# Designing a minibinder against an oxidoreductase

The target is an oxidoreductase, or one domain of it: MNIVGKVVVITGASSGLGQATAHALAGAGAKVVVGARRLELLRTMCKDLGQPEEAAVQTDVTKPQDLEKLVKTAVDLYGRVDVLVNNAGYMTQGNLEEGRVSEWDTCIDINVKGVLYGVNAIVPYFKRQKSGQIINIGSVSGRVVYPGSVVYCASKFAVRAISEGLRQELKPYNVRVLNMSPGVIETEMEANVDVEPMPASAVANTIAYAIGQPENVDVNEIIMRPTLQES

The starting binder: GDKKLAEFKFADGNIIKVTLVSLEPIPKKRVRLRLLITDDDFGEVNREIVVRKSDAVDGKFKLKIPHVDDTLDVVVPYN

Folding the sequences together gives this model.
């Protein structure tokens, strides 16, 4: 696995899959630069992982300047950036007739715009380097629409479409793009009486696998579910 | 009425609150929990969680609730 020394920027890194991904990558020898709203949690994680305190960056993905600062921090610390993991996410629930407009706005701002802001911040560096990788955390909800989760599903369909476009547009710059589509993960769903969720570590290790591939091997989509999950 | 379960305060003054809206036993020894998460930055979000009655330990459910880049450790009393 070719991970040692890679500089990886992770959004939504203070908990859940983002935290698990930071742990897996740092444990494999990567240099992680982590962004989330709660700076104190990021600093604790960086200390525990042996990363510099400066690798913890307070980041709201709905603010383009925060993504620019996050990526620039990685470049300032290490002289380059190798991977962006767009992991920050927000779920809204409820039938459309309930009119939860503010929840819908937040969902699109975080799940779609937040991904685009991360891309906007990192692509200039990847173009100059002629190397890089973007990993967008989608969902099985980006492939199947569930009643009561329509806006969340729409946001994850958009992420899948963005990922497909990025691969094609950034191919001339030797940039790899993965749309990661997990089903139920323990840290994303607290309880599911119908199926035992996947450990976050299983998904994090799969992300690490994709990063560790040779530079000319582009894993574009991964779908993974708890074995007993019906859809 | 609604029962406040937890409050999380950030250093920047932002507050996340979790409220139990309803707890309903349902068939097949399950319980439906309806929660309201209020976030000063992102507003209100409703969450529905279904658990097994057997998941309760010492008369309570211990839940890990994802919210943006936070995981909220919440305890829901159940007798």
């Amino acid at each position: 696995m070719n991970i040692v020394g890679k500089v990886v920027v992770i959004t939504g890194a203070s908990s859940g899959l983002g935290q698990a991904t930071a742990h897996a990558l740092a444990g494999a020898g990567a240099k992680v630069v982590v962004g989330a709203r709660r700076l104190e949690l990021l600093r604790t994680m960086c200390k525990d992982l042996g990363q510099p305190e400066e690798a913890a960056v307070q980041t709201d993905v709905t603010k383009p300047q925060d993504l620019e600062k996050l990526v620039k921090t990685a470049v300032d610390l290490y002289g380059r950036v190798d991977v962006l993991v767009n992991n920050a996410g927000y779920m809204t629930q409820g039938n459309l007739e309930e009119g939860r407009v503010s929840e819908w706005d937040t969902c699109i701002d975080i799940n779609v715009k937040g991904v685009l802001y991360g891309v906007n911040a990192i692509v200039p560096y990847f173009k100059r380097q002629k190397s890089g990788q973007i990993i967008n955390i989608g969902s099985v909800s980006g492939r199947v629409v569930y009643p009561g989760s329509v806006v969340y599903c729409a946001s994850k369909f958009a992420v899948r479409a963005i990922s497909e476009g990025l691969r094609q547009e950034l191919k001339p710059y030797n940039v790899r793009v993965l749309n990661m589509s997990p089903g139920v993960i323990e840290t994303e769903m607290e309880a599911n009486v119908d199926v035992e969720p996947m450990p976050a570590s299983a998904v994090a290790n799969t992300i690490a696998y994709a990063i560790g591939q040779p530079e000319n091997v582009d894993v574009n989509e991964i779908i993974m579910r708890p074995t007993l999950q019906e859809s | 009425g609604d029962k406040k379960l937890a409050e999380f305060k950030f250093a920047d003054g932002n507050i996340i609150k979790v409220t139990l809206v309803s707890l309903e036993p349902i068939p097949k020894k399950r319980v439906r929990l309806r929660l309201l998460i209020t976030d000063d930055d992102f507003g209100e979000v409703n969450r529905e969680i279904v658990v097994r009655k057997s998941d309760a330990v010492d008369g309570k459910f211990k839940l890990k609730i994802p919210h943006v880049d936070d995981t909220l450790d919440v305890v829901v009393p159940y007798n």

Every structure and every effect on binding described here comes from computation, not experiment.

## Strand 4 and a binder loop

Problem: What is the expected affinity change for the I49V design?

Solution: A decrease. Ile49, on binder strand 4, only grazes the target's Glu190 and Ala191. With the smaller valine, the complex cannot be modelled reliably, which such faint contacts do not explain. The starting design remains the baseline.

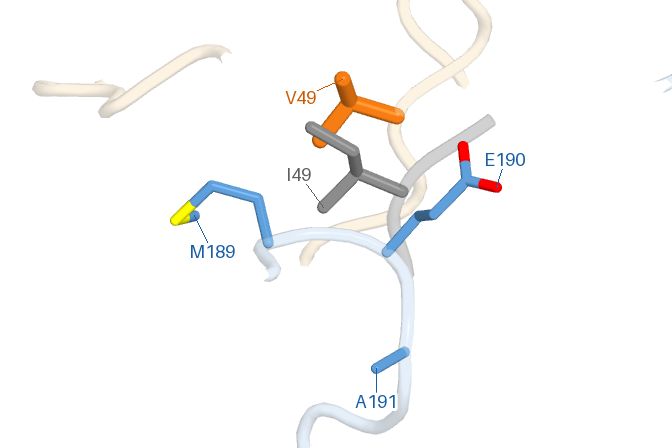
I49V near target Met189, Glu190 and Ala191, with the old side chain gray, the new one orange and target residues blue. These views use one predicted model apiece and draw its polar contacts as dashes; some don't hold up in repeat predictions, and the text doesn't count them.

Problem: What's the predicted binding verdict on F42M?

Solution: Favorable: stronger binding. Phe42, on strand 4, rests against the target's Arg37, Thr106 and Ile110. Methionine keeps Arg37 and Ile110, while binder Asp69 and Asp70 lose salt bridges to Arg37 in this model. The contacts offer no clear reason for the gain. F42M joins the baseline.

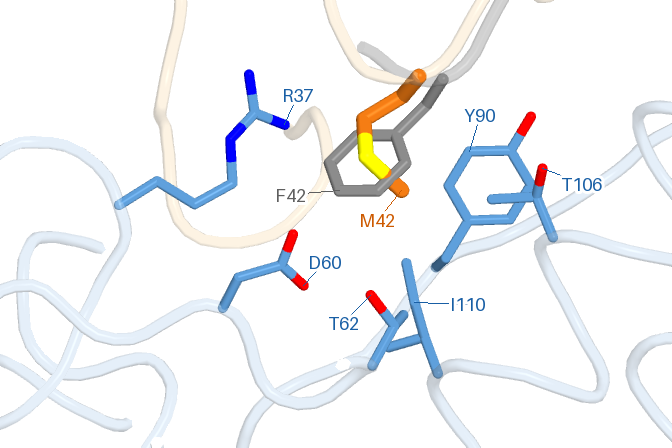
F42M with target Arg37, Thr106 and Ile110.

Problem: True or false: A11V with V45P is predicted to cost the binder some binding.

Solution: True, and the loss is large. Binder Ala11, in a loop, just brushes target Glu40, while Val45, on strand 4, lies against target Tyr90 and Glu103. The edited binder has no dependable placement. Proline lacks a backbone NH and may disrupt the strand, though neither edit is tested alone. Both are dropped.

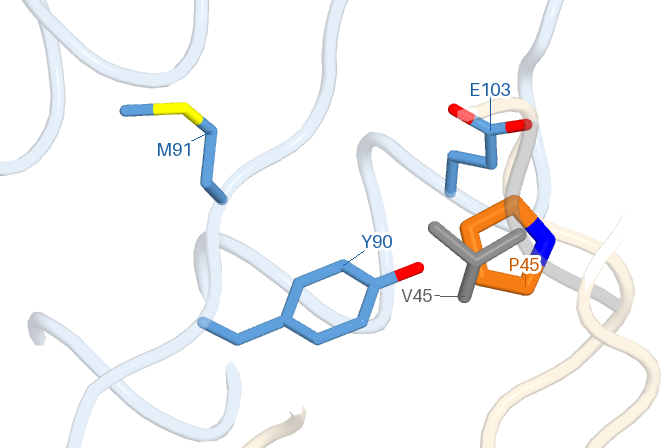
V45P with target Tyr90, Met91 and Glu103.

## Strands 5 and 3

Problem: Hypothetically, would P66Q make the modelled binding worse or better?

Solution: Much better. Pro66, on binder strand 5, touches the target's Thr187 and Glu188. Glutamine instead hydrogen-bonds to Ser15 and leans on Met189, so its longer, polar side chain seems to suit these loops. Elsewhere, binder Asp12 and Asn14 engage target Arg38, while binder Thr71 lets go of Ser15 and Asp41 loses its salt bridge to Arg37. P66Q is carried forward.

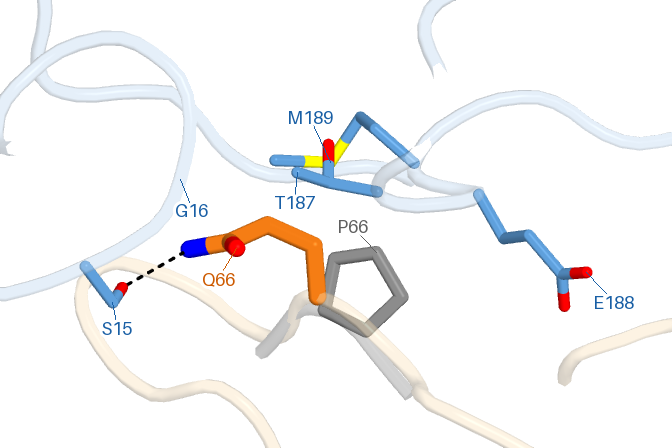
P66Q with target Ser15, Thr187, Glu188 and Met189.

Problem: What is the expected affinity change for D39Q?

Solution: A large decrease. Asp39, on binder strand 3, forms a salt bridge with target Arg37. Neutral glutamine cannot pair charges, and the model no longer settles on a trustworthy complex. The negative charge probably helps anchor the binder, so Asp39 stays.

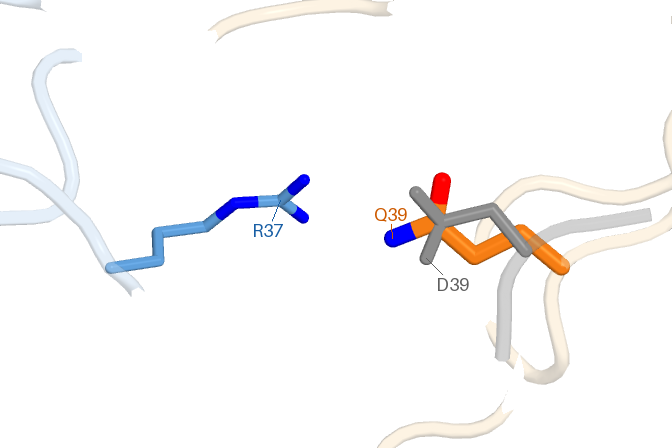
D39Q with target Arg37.

## Along strand 4

Problem: What's the computed binding verdict on R47Y?

Solution: Unfavorable: weaker binding. Binder Arg47 lies along target Met91 and hydrogen-bonds to the backbone of Met189. Tyrosine only skims Gln93 and Met189. A rigid ring apparently cannot replace arginine's flexible stem and hydrogen-bonding tip. Arg47 stays.

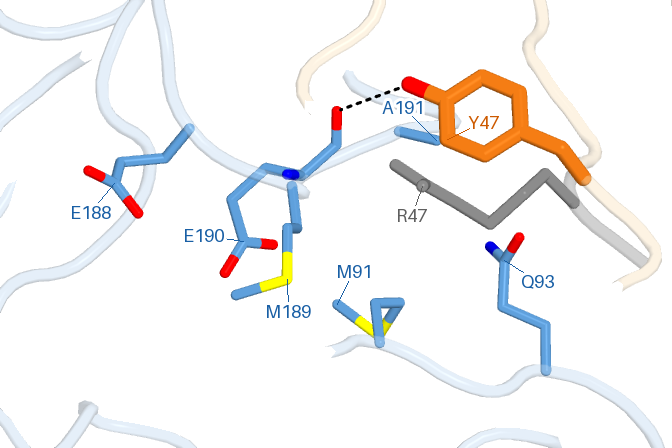
R47Y with target Met91, Gln93 and Met189.

Problem: True or false: M42R would cost the binder some predicted binding.

Solution: True, binding is lost. In the current baseline, binder Met42 contacts the target's Arg37, Thr106 and Ile110. Arginine gains a salt bridge to target Asp60, but gives up Thr106 and brings positive charge close to Arg37. That repulsion plausibly outweighs the new pairing. Met42 is kept.

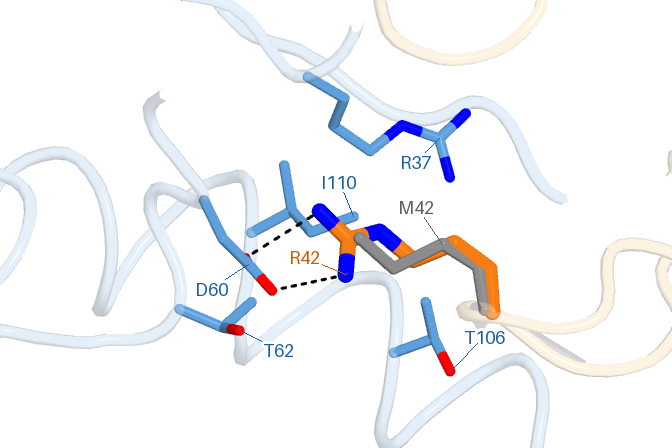
M42R with target Arg37, Asp60, Thr106 and Ile110.

Problem: Hypothetically, would I49V on the current baseline make the modelled binding worse or better?

Solution: Neither, to any real degree. Binder Ile49 now has no consistent partner. Valine touches target Met189, and binder Arg52 meets target Val193, without evident benefit. The contrast with design 1 suggests that an edit's effect can depend on the rest of the binder. The baseline is unchanged.

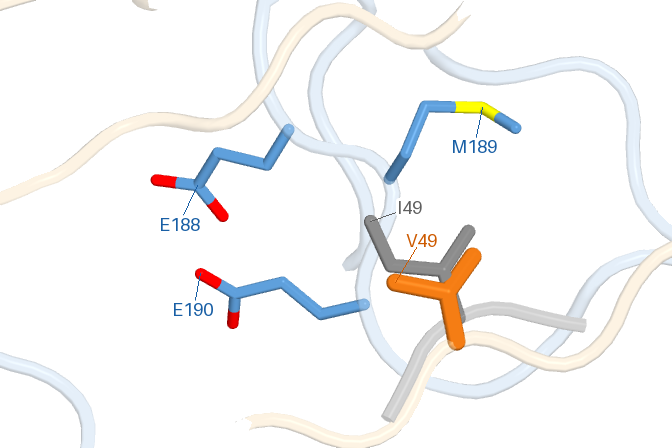
I49V with target Glu188, Met189 and Glu190.

## The loop after strand 5

Problem: What is the expected affinity change for V68E?

Solution: A decrease. Binder Val68 nestles among the target's Arg37, Tyr90 and Ile110. Glutamate forms a salt bridge with Arg37 but leaves Ile110, and neighbouring binder Asp69 loses its own bridge to Arg37 and its contact with target Gly12. The new charge seems to displace an existing pairing while sacrificing nonpolar contact. Val68 stays.

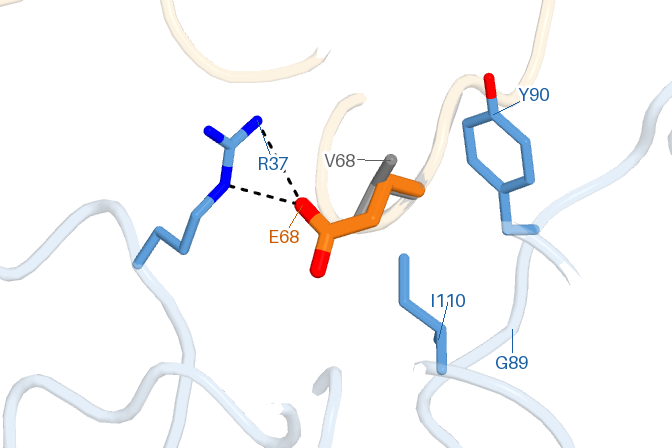
V68E with target Arg37, Tyr90 and Ile110.

## Strand 4 between the target's Arg37 and Gln93

Problem: What's the predicted binding verdict on E48I?

Solution: Favorable: stronger binding. Binder Glu48 holds target Gln93 through a backbone hydrogen bond. Isoleucine preserves it and adds side-chain contact with Gln93 and Ala191, a likely source of the gain. Binder Asn46 also trades a hydrogen bond to target Glu103 for bonds to Gln93's backbone, and binder Arg34 pairs with target Glu98. E48I enters the baseline.

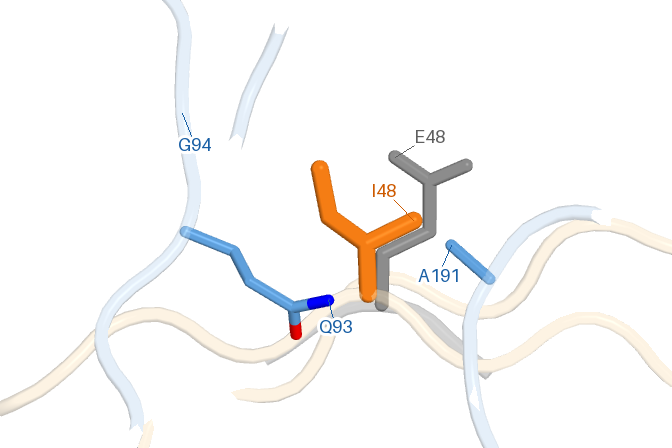
E48I with target Gln93, Gly94 and Ala191.

Problem: True or false: M42Y with V45N is predicted to cost the binder some binding.

Solution: False; it gains binding. Binder Tyr42 keeps methionine's contacts with target Arg37, Thr106 and Ile110, and adds a hydrogen bond to Asp60. Binder Val45 merely sits against target Tyr90, Thr92 and Glu103, whereas asparagine hydrogen-bonds to Tyr90, Glu103 and the backbone of Met91. Both edits supply polar partners without adding charge, so either or both may be responsible. The pair is carried forward.

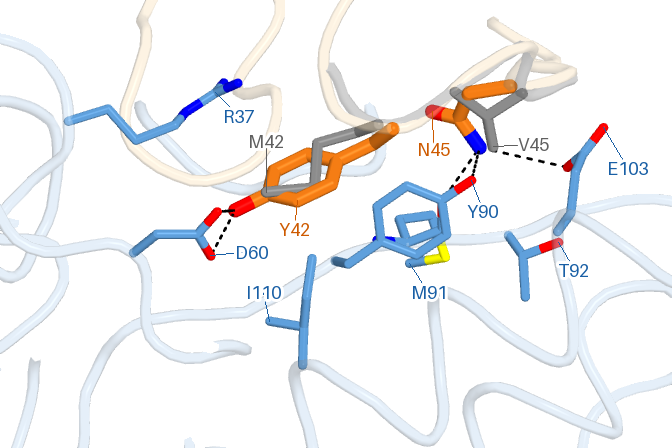
M42Y and V45N with target Arg37, Asp60, Tyr90, Met91 and Glu103.

Problem: Hypothetically, would N45M with N46Q make the modelled binding worse or better?

Solution: Worse. Binder Met45 still touches target Tyr90 and Glu103 but forfeits asparagine's hydrogen bonds. Binder Gln46 retains Asn46's contacts with target Gln93, Arg100 and Glu103, and adds hydrogen bonds to Glu98 and Arg100. The loss at position 45 is the likelier cause, though the pair cannot be separated. Both asparagines stay.

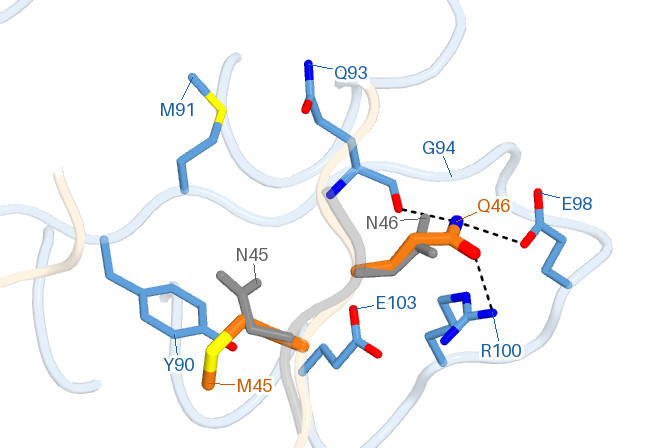
N45M and N46Q with target Tyr90, Gln93, Glu98, Arg100 and Glu103.

Problem: What is the expected affinity change for Y42R with E44D?

Solution: A decrease. Binder Arg42 pairs with target Asp60, but crowds the like-charged Arg37 and loses tyrosine's contacts with Thr106 and Ile110. Binder position 44 hardly reaches target Tyr90 and Glu103 with either acid. The resemblance to M42R points toward the arginine. Neither edit is kept.

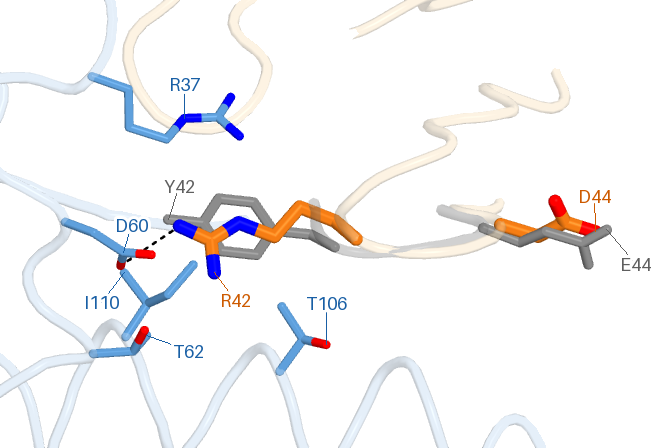
Y42R and E44D with target Arg37, Asp60, Thr106 and Ile110.

## Charges on strands 3 and 4

Problem: What's the computed binding verdict on D39N with E44S?

Solution: Unfavorable: weaker binding. Binder Asn39 loses aspartate's salt bridge to target Arg37 and finds no lasting replacement, and binder Asp69 loosens against target Gly12 and Arg37. Binder Ser44 is as peripheral as the glutamate it replaces. Asparagine nearly matches aspartate in shape, so together with D39Q this suggests that the charge matters, although E44S may contribute. The baseline stands.

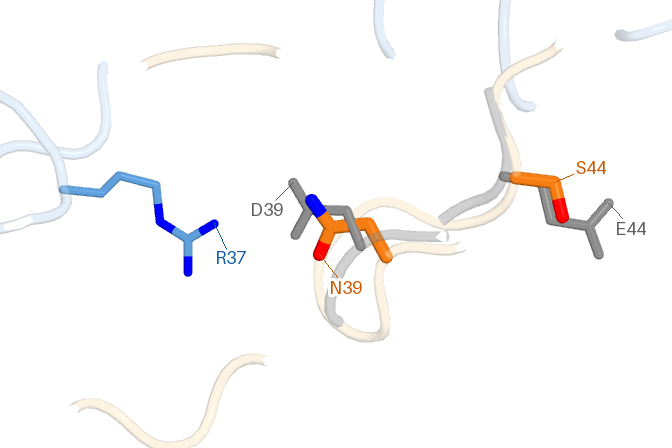
D39N and E44S with target Arg37.

Problem: True or false: N45D with N46D would cost the binder some predicted binding.

Solution: True, and by a wide margin. Binder Asp45 still hydrogen-bonds to target Tyr90, but loses the bonds to Met91 and Glu103 and sets its negative charge beside Glu103. Binder Asp46 stays against target Arg100 and Glu103 but loses Gln93. Binder Arg47 and Ile48 also lose side-chain contact with Met91 and Gln93, respectively. Repulsion and the missing amide donors probably combine, and both edits are dropped.

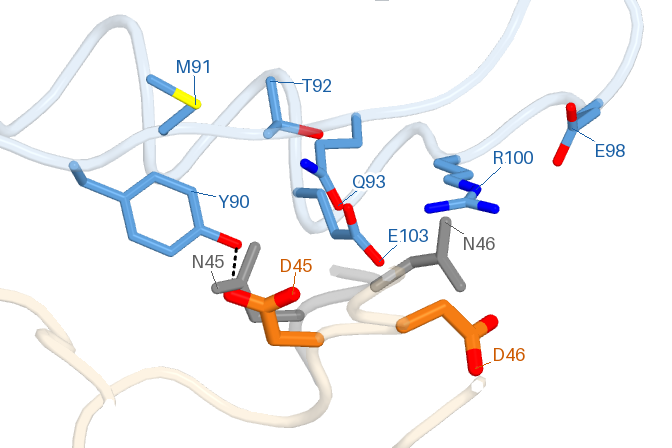
N45D and N46D with target Tyr90, Met91, Gln93, Arg100 and Glu103.

## What this target wants

The best overall is design 11, which carries F42Y, V45N, E48I and P66Q. Its complex is modelled with confidence, and it is predicted to bind far better than the starting design.

Its sequence: GDKKLAEFKFADGNIIKVTLVSLEPIPKKRVRLRLLITDDDYGENNRIIVVRKSDAVDGKFKLKIQHVDDTLDVVVPYN

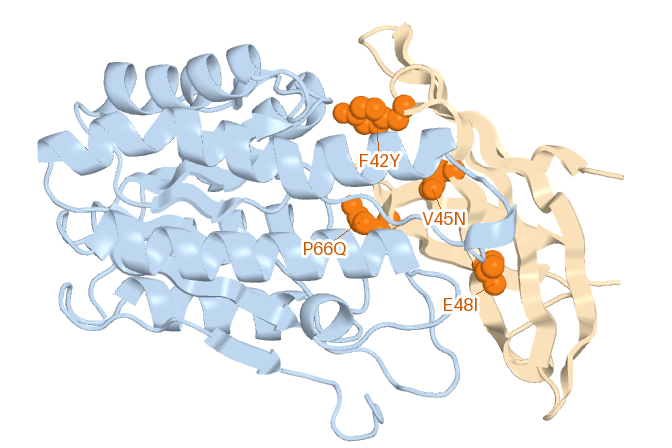
The whole final complex, with the target pale blue, the binder pale orange and side chains that differ from the start as orange spheres.

The predictions favor acidic binder residues around the target's Arg37 and Arg38. Asp39 has the most direct support, while Asp12, Asp41, Asp69 and Asp70 also form salt bridges there. Beside them, binder position 42 does best with an uncharged side chain that reaches target Ile110, such as methionine or tyrosine, and position 68 prefers nonpolar valine to glutamate.

Along binder strand 4, the favored pattern is neutral asparagines at 45 and 46 for hydrogen bonds around target Tyr90, Gln93 and Glu103, arginine at 47 to span Met91 and Met189, and isoleucine at 48 against Gln93. At binder position 66, glutamine links target Ser15 and Met189 and gives the only large predicted gain from a single edit.

The predictions argue against neutralizing binder Asp39, placing arginine at 42 or tyrosine at 47, and probably against proline, methionine or aspartate at 45, each tested only alongside another edit. A new salt bridge is no assurance of better computed binding when it comes with a like-charged neighbour or displaces existing contacts.